# Design review: a minibinder for a Clostridium phosphopantetheine attachment site

The target is the phosphopantetheine attachment site from an unclassified Clostridium.

Target sequence: MEPLRLLQEILSEYTDAAVTPSASLIEDLGLDSFLIVYFLTQAEERLGFQIDESEFETIVTIGDVLELAEKAKQS

Starting binder: SEEEERRLAEEREFRKKIKELRAEFEALKALLLEVGDEEARREALRILLKEFRKAIREAEREVEEALEELEEEEEEQ

This is the structural model for those sequences.
């Protein structure tokens, strides 16, 4: 399954907004601090990678998550 | 179907657990924001984040085990 589609499945019950690579987790999708933590934890498991806690501050959009996942696959 | 309803019930229990964790997280976060020392506050929030990631993974693992047990019961019938 495509990574974006997996992220859309995770978020489907928490937002009605379009889950696209340009969507901001806070401004576009309306997630609070906990839901962001929940979403990123689910993304790690479903996409099979780990997000370092220092990287959490750099994540603004869905595209940022996809980029981290792709980078992990290449290392 | 009864199988689908059981799966939905397990998903509802998971969402209920996640909702409880969210309330606890926000309450603890609010307390930590009152810490005056910025370095201590930042470290405490990092620890809070790490602990709740673990709690979410544990809750997820519990629901996965429950669904696997339902699957095994169906195969044994």
């Amino acid at each position: 399954m495509e990574p974006l589609r997996l992220l859309q499945e995770i978020l489907s019950e928490y937002t009605d907004a379009a889950v696209t690579p340009s969507a901001s987790l806070i401004e576009d999708l309306g997630l609070d601090s906990f839901l962001i933590v929940y979403f990123l934890t689910q993304a790690e498991e479903r996409l099979g990678f780990q997000i370092d806690e220092s990287e959490f501050e750099t994540i603004v959009t869905i595209g940022d998550v996809l980029e981290l996942a792709e980078k992990a696959k290449q290392s | 179907s009864e199988e689908e309803e059981r799966r939905l019930a397990e998903e509802r229990e998971f969402r209920k657990k996640i909702k409880e964790l969210r309330a606890e997280f926000e309450a603890l976060k609010a307390l930590l924001l009152e810490v005056g020392d910025e370095e201590a506050r930042r470290e405490a929030l990092r620890i809070l984040l790490k602990e709740f990631r673990k709690a979410i993974r544990e809750a997820e693992r519990e629901v996965e085990e429950a669904l696997e047990e339902l699957e095994e019961e169906e195969e044994e019938q």

All structures and binding outcomes here are computed predictions, and none is measured.

## Step 1: Lys29→Phe, Ile56→Glu

Binder Lys29 hydrogen-bonds to target Ser33, while binder Ile56 nestles among target Phe34, Val37, Tyr38 and Thr41. The variant's predicted interaction loses strength against the starting design, which remains the running best. No reliable pose emerges. A charge in that largely nonpolar patch is probably costly, though either substitution could be responsible.

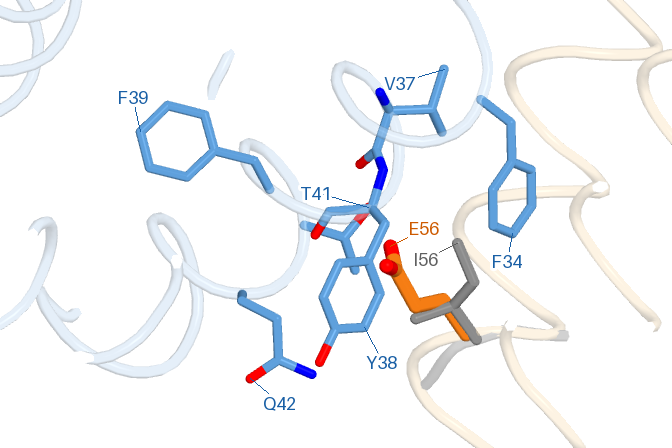
Ile56→Glu overlaid on the earlier pose near target Phe34, Val37 and Tyr38, with the old side chain gray, the new one orange and target residues blue. These views use one predicted model apiece and draw its polar contacts as dashes; a bond that most other predictions lack is treated as absent in the text.

## Step 2: Arg22→Gly, Leu49→Ile

Arg22, on the binder's first helix, pairs with target Asp32 and touches Phe34 and Leu35. Leu49, on its second, rests against target Val37 and Phe56. The substitutions make predicted binding stronger, and both carry forward.

Ile49 keeps the leucine's partners, while Gly22 only grazes target Phe34. Binder Phe25 now reaches target Val37, binder Glu26 hydrogen-bonds to the target's Phe34 backbone, and binder Arg42 pairs with target Glu57. Removing the long arginine may let the helix settle closer.

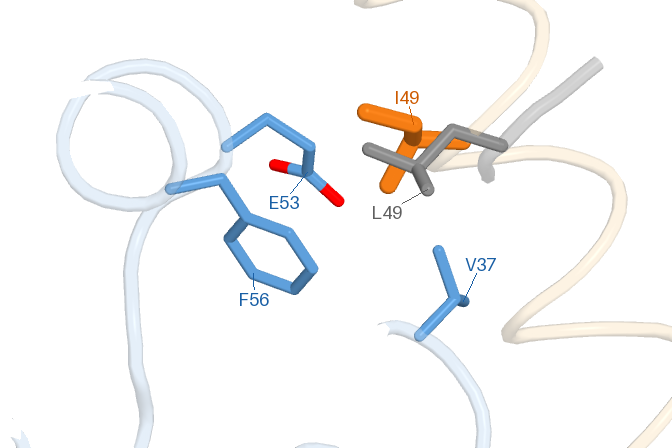
Leu49→Ile beside target Val37, Glu53 and Phe56.

## Step 3: Leu21→Glu, Ile56→Val, Glu60→Tyr

Binder Leu21 touches target Phe34, binder Ile56 meets target Phe34, Tyr38 and Thr41, and binder Glu60 hydrogen-bonds to target Gln42. Built from the running best, this variant is predicted to be the weaker binder and is dropped.

Glu21 and Val56 keep the same partners, while Tyr60 lies against target Gln42 and Glu45 without the hydrogen bond. Binder Phe25 loses target Val37. A carboxylate against an aromatic ring and a smaller residue at 56 may both contribute.

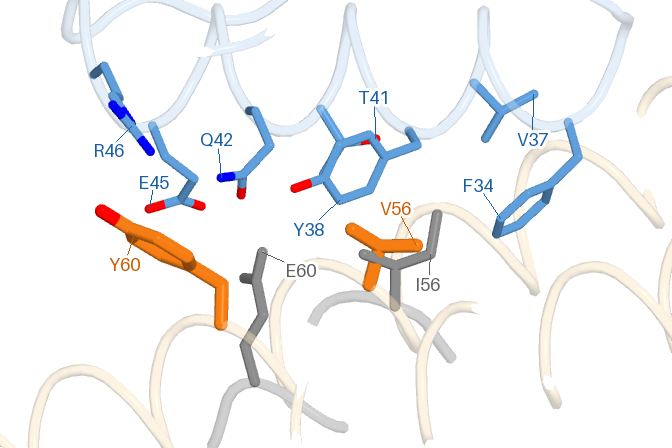
Ile56→Val and Glu60→Tyr near target Tyr38, Thr41, Gln42 and Glu45.

## Step 4: Ile18→Glu, Arg57→Asn

Binder Ile18 covers target Phe34 and Tyr38, and binder Arg57 forms a salt bridge with target Glu44. For binding, the pair is computed to be highly unfavorable and is discarded. The pose is uncertain, plausibly because nonpolar packing and a charge pair are sacrificed together.

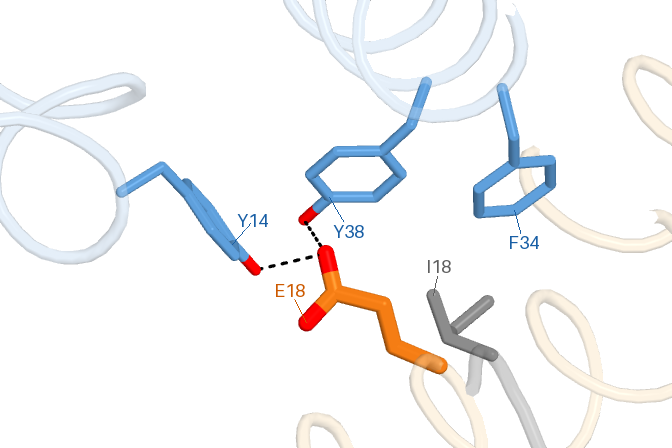
Ile18→Glu near target Tyr14, Phe34 and Tyr38.

## Step 5: Phe25→Trp

Binder Phe25 lies across target Ser33, Phe34 and Val37. The change is roughly neutral for predicted binding and is not adopted. Trp25 keeps those contacts and hydrogen-bonds to Ser33, and binder Phe52 meets target Phe34. These gains may be offset as binder Glu26 loses its backbone bond and binder Ile49 leaves target Val37.

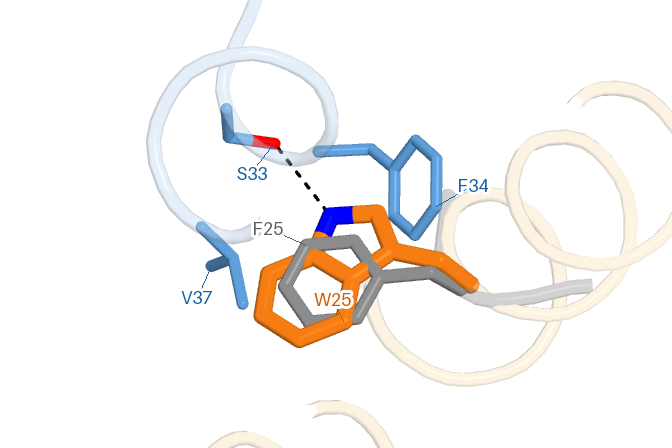
Phe25→Trp beside target Ser33, Phe34 and Val37.

## Step 6: Lys29→Gly, Arg53→Gln, Ile56→Asn

Binder Lys29 bonds to target Ser33, and binder Ile56 occupies the nonpolar patch. Binder Arg53 engages the target's Glu44, Glu53, Phe56 and Ile51 backbone. The modelled interaction loses much of its strength against the running best, which stands. No dependable pose results, likely because salt bridges, hydrogen bonds and packing all suffer at once.

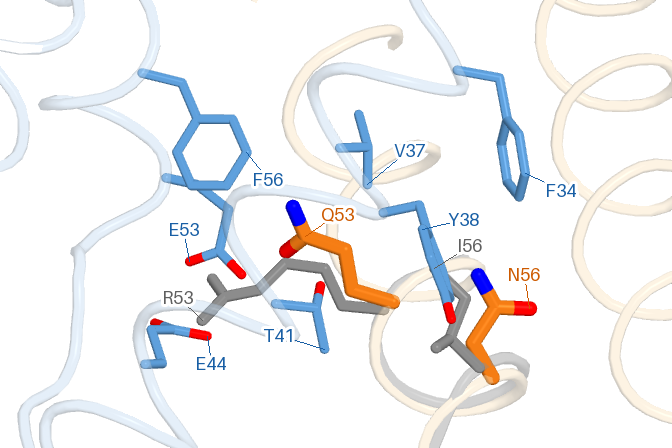
Arg53→Gln and Ile56→Asn overlaid on the earlier pose near target Phe34, Tyr38, Glu44 and Glu53.

## Step 7: Phe52→Gln

Binder Phe52 only brushes target Phe34. Glutamine makes predicted binding far weaker, leaves the pose unresolved and is rejected. So light a contact does not explain the loss; the ring may instead brace the binder's own helices.

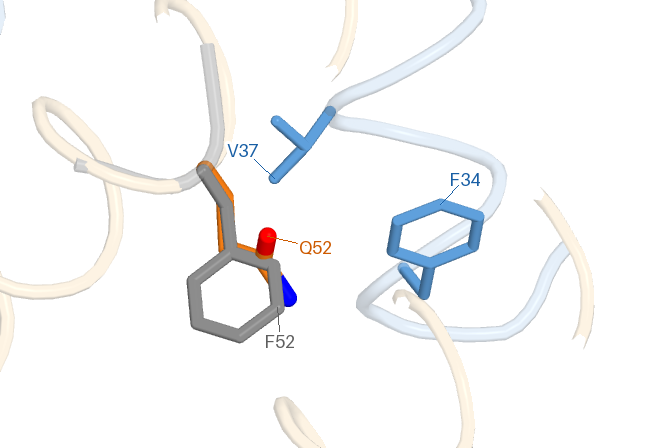
Phe52→Gln near target Phe34 and Val37.

## Step 8: Arg53→Lys

Binder Arg53 bridges target Glu44 and Glu53, hydrogen-bonds to the target's Ile51 backbone and leans on its Phe56. Made from the running best, the lysine variant is the stronger predicted binder and replaces it.

Lys53 retains the polar contacts but leaves Phe56, and binder Arg46 gains target Ser54. The smaller charged tip may fit better between the acids, though the contacts alone do not settle this.

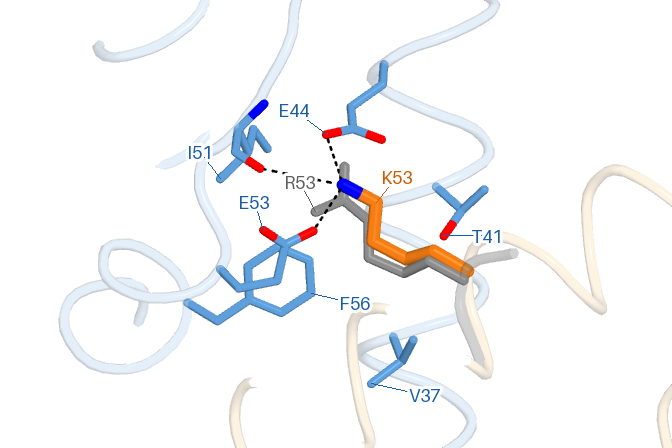
Arg53→Lys among target Glu44, Ile51, Glu53 and Phe56.

## Step 9: Ile47→Ala

Binder Ile47, on the second helix, has no lasting target contact. The computed effect on binding is essentially nil, so isoleucine stays. Alanine makes no steady contact either, suggesting that this position lies outside the interface.

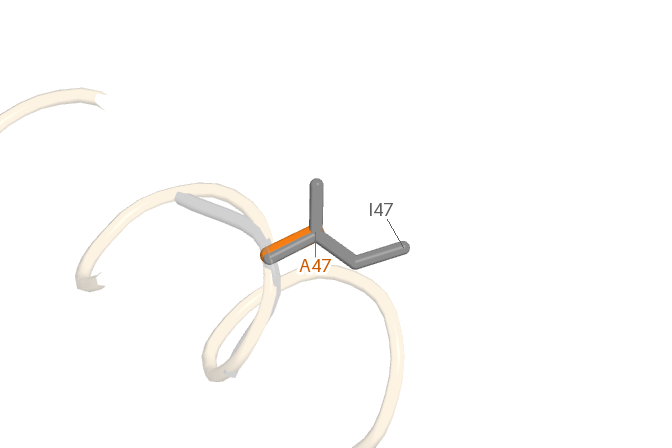
Ile47→Ala, with no target residue close enough to draw.

## Step 10: Ile56→Val

Binder Ile56 now contacts target Phe34, Val37, Tyr38 and Thr41. The change hurts predicted binding and is dropped. Valine no longer reaches Val37, although binder Lys53 regains target Phe56. Isoleucine's extra carbon probably helps fill the patch.

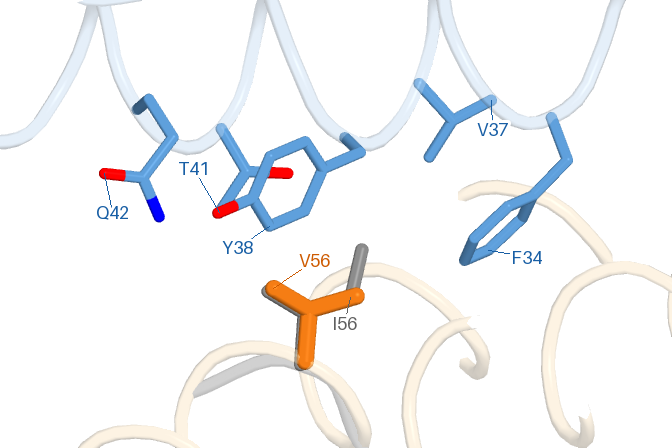
Ile56→Val against target Phe34, Val37, Tyr38 and Thr41.

## Step 11: Arg42→His, Ile56→Phe

Binder Arg42 here just skims target Glu57, and binder Ile56 sits in the same nonpolar patch. The variant's predicted interaction falls far below that of the running best, which is retained. There is no trustworthy pose. The ring may be too bulky for position 56, but histidine's share is unknown.

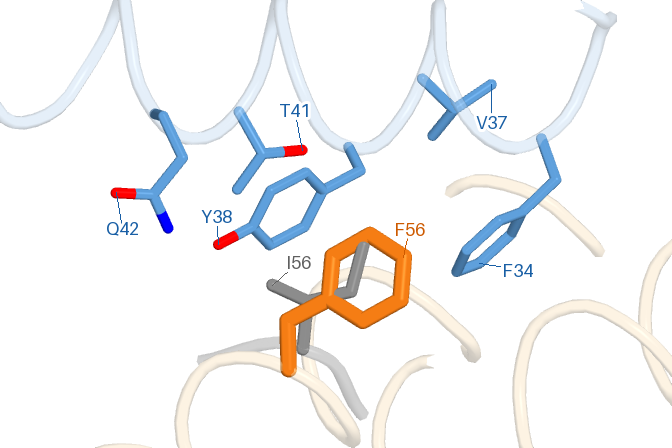
Ile56→Phe near target Phe34, Val37, Tyr38 and Thr41.

## Step 12: Phe25→Trp, Arg46→Phe, Glu60→Leu

Binder Phe25 covers target Ser33, Phe34 and Val37. Binder Arg46 touches target Ser54 and pairs with Glu57, while binder Glu60 bonds to target Gln42 near the like-charged Glu45. Together the substitutions make modelled binding stronger, and all carry forward.

Trp25 again bonds to Ser33, Phe46 rests on target Glu53 and Ser54, and Leu60 meets Gln42. Binder Arg57 also reaches target Glu45. Since tryptophan alone is about neutral in step 5, the gain plausibly comes from packing at 46, relief of repulsion at 60, or both.

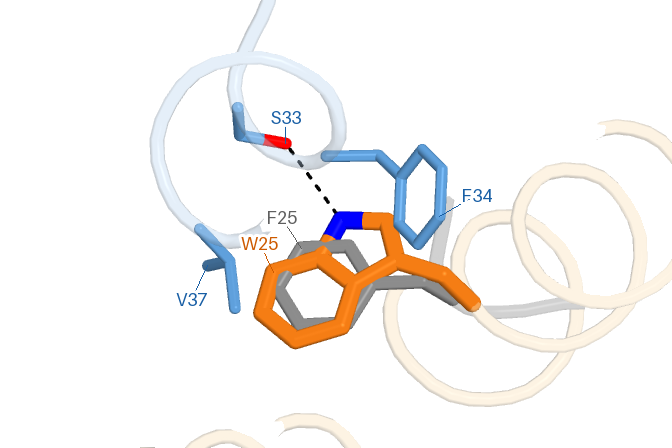
Phe25→Trp with target Ser33, Phe34 and Val37.

## Step 13: Phe46→Gly, Lys54→Glu

Binder Phe46 lies against target Glu53 and Ser54, whereas binder Lys54 has no stable target partner. Derived from the running best, this variant is expected to bind more weakly and is set aside. Gly46 scarcely reaches Glu53. Lost packing, a more flexible helix and added negative charge near an acidic target could each matter.

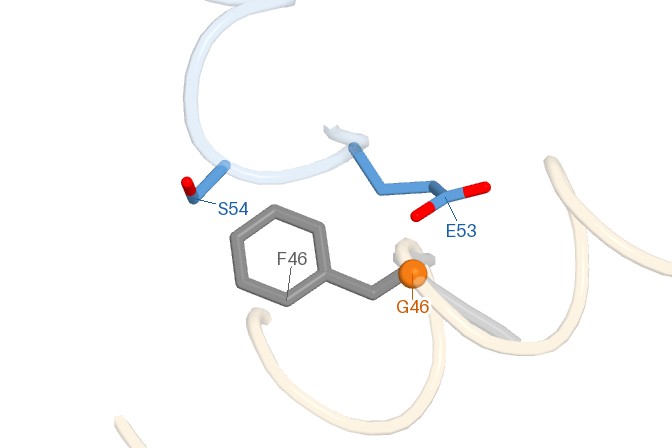
Phe46→Gly beside target Glu53 and Ser54.

## Step 14: Trp25→Phe, Glu34→Lys, Arg42→Glu

Binder Trp25 hydrogen-bonds to target Ser33, binder Glu34 has no steady contact, and binder Arg42 pairs with target Glu57. The predicted effect on binding is unfavorable, and none is kept.

That hydrogen bond and the salt bridge disappear, and binder Phe52 leaves target Phe34, although binder Glu26 recovers its backbone bond. With the two rings comparable in step 5, charge reversal at 42 is the likelier cause.

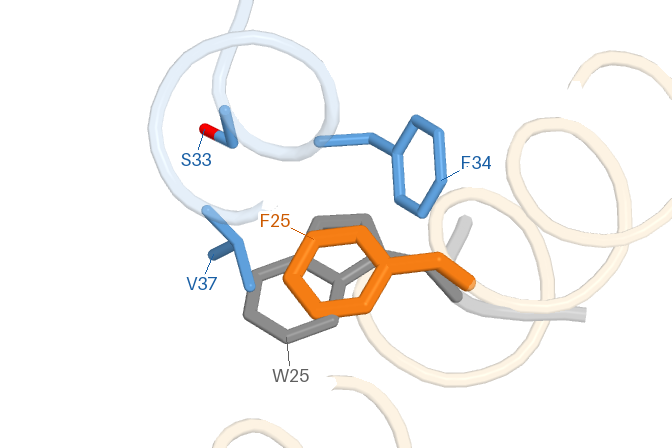
Trp25→Phe beside target Ser33, Phe34 and Val37.

## Step 15: Phe14→His, Glu64→Asp, Glu68→Arg

Binder Phe14 lightly touches target Tyr38, while binder Glu64 and Glu68 make no persistent contact. The changes help predicted binding and become the running best. His14 hydrogen-bonds to Tyr38, and the other two remain unengaged. The new bond is a plausible cause, though a less negative binder may also help.

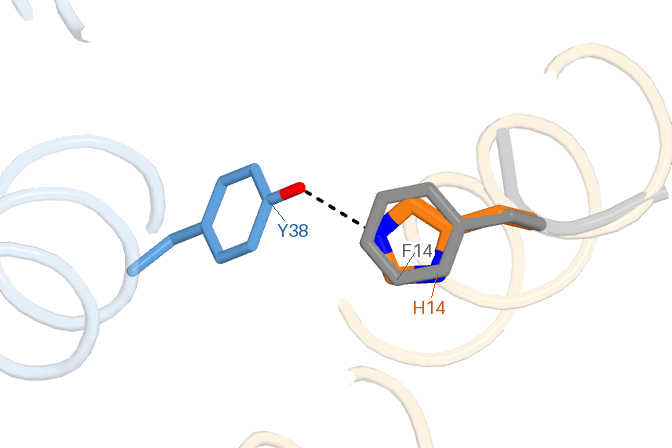
Phe14→His beside target Tyr38.

## Step 16: Arg15→Tyr, Gly22→Ile

Binder Arg15 forms a salt bridge with target Glu13, and binder Gly22 grazes target Phe34. The substitutions make computed binding much weaker and are discarded. No pose is convincing. Tyrosine cannot supply the charge, and isoleucine may crowd Phe34.

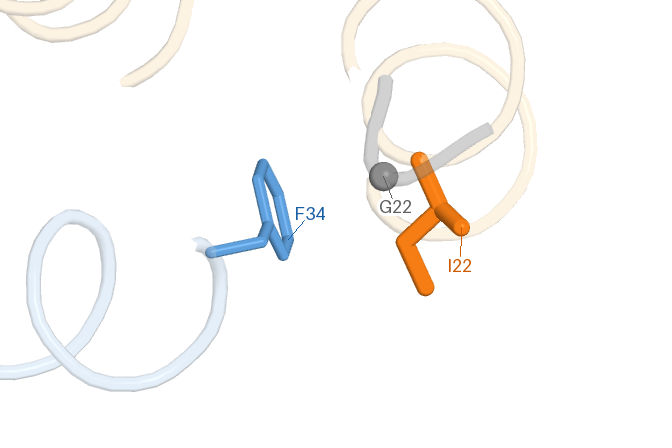
Gly22→Ile beside target Phe34.

## Step 17: Gly22→Leu, Glu26→Arg, Ile49→Leu

Binder Gly22 borders target Phe34, binder Glu26 sits near the like-charged target Asp32, and binder Ile49 touches target Glu53 and Phe56. Built from the running best, the variant is predicted to be a far weaker binder and is dropped. Its placement is uncertain. Crowding at 22 would fit steps 2 and 16, although no step isolates that position.

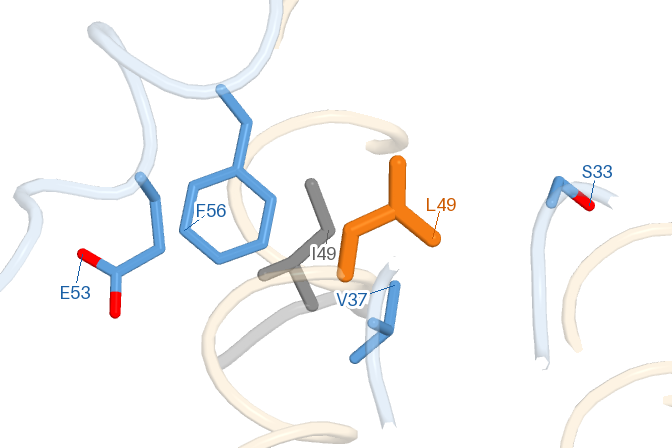
Ile49→Leu overlaid on the earlier pose near target Val37, Glu53 and Phe56.

## The overall best

The step 15 design is the best, with predicted binding far stronger than at the start. It combines the substitutions of steps 2, 8, 12 and 15.

Final binder: SEEEERRLAEEREHRKKIKELGAEWEALKALLLEVGDEEARREALFILIKEFKKAIREALREVDEALRELEEEEEEQ

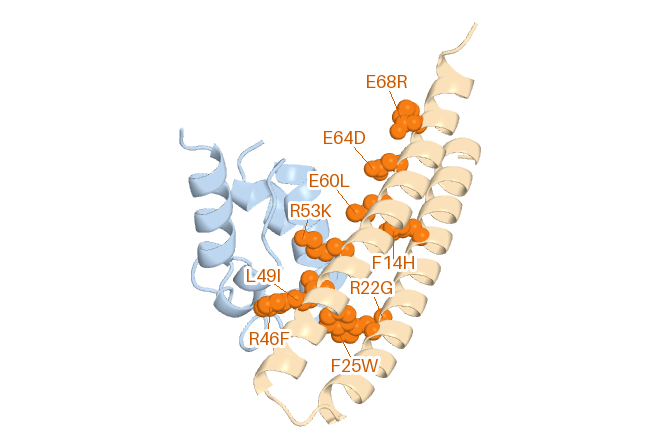
The final complex, with the target pale blue, the binder pale orange and side chains that differ from the start as orange spheres.

## What this target wants from a binder

The predictions favor nonpolar cover over target Phe34, Val37 and Tyr38, supplied by binder Ile18, Leu21, Phe52, Ile56 and either Phe or Trp at 25. Single substitutions support isoleucine over valine at 56 and, strongly, phenylalanine over glutamine at 52.

Around this core, they favor positive binder residues facing target acids: Arg15 to Glu13, Arg42 to Glu57, Arg57 to Glu44 and Glu45, and Lys53, preferred over arginine, to Glu44 and Glu53. Hydrogen bonds join binder His14 to target Tyr38, and binder Trp25 and Lys29 to target Ser33. Binder Phe46, Ile49 and Leu60 add packing at the edges.

On evidence from combined substitutions only, the predictions disfavor charged or polar residues at binder positions 18, 21 and 56, a ring at 56, an acid at 42, and bulky side chains in place of Gly22.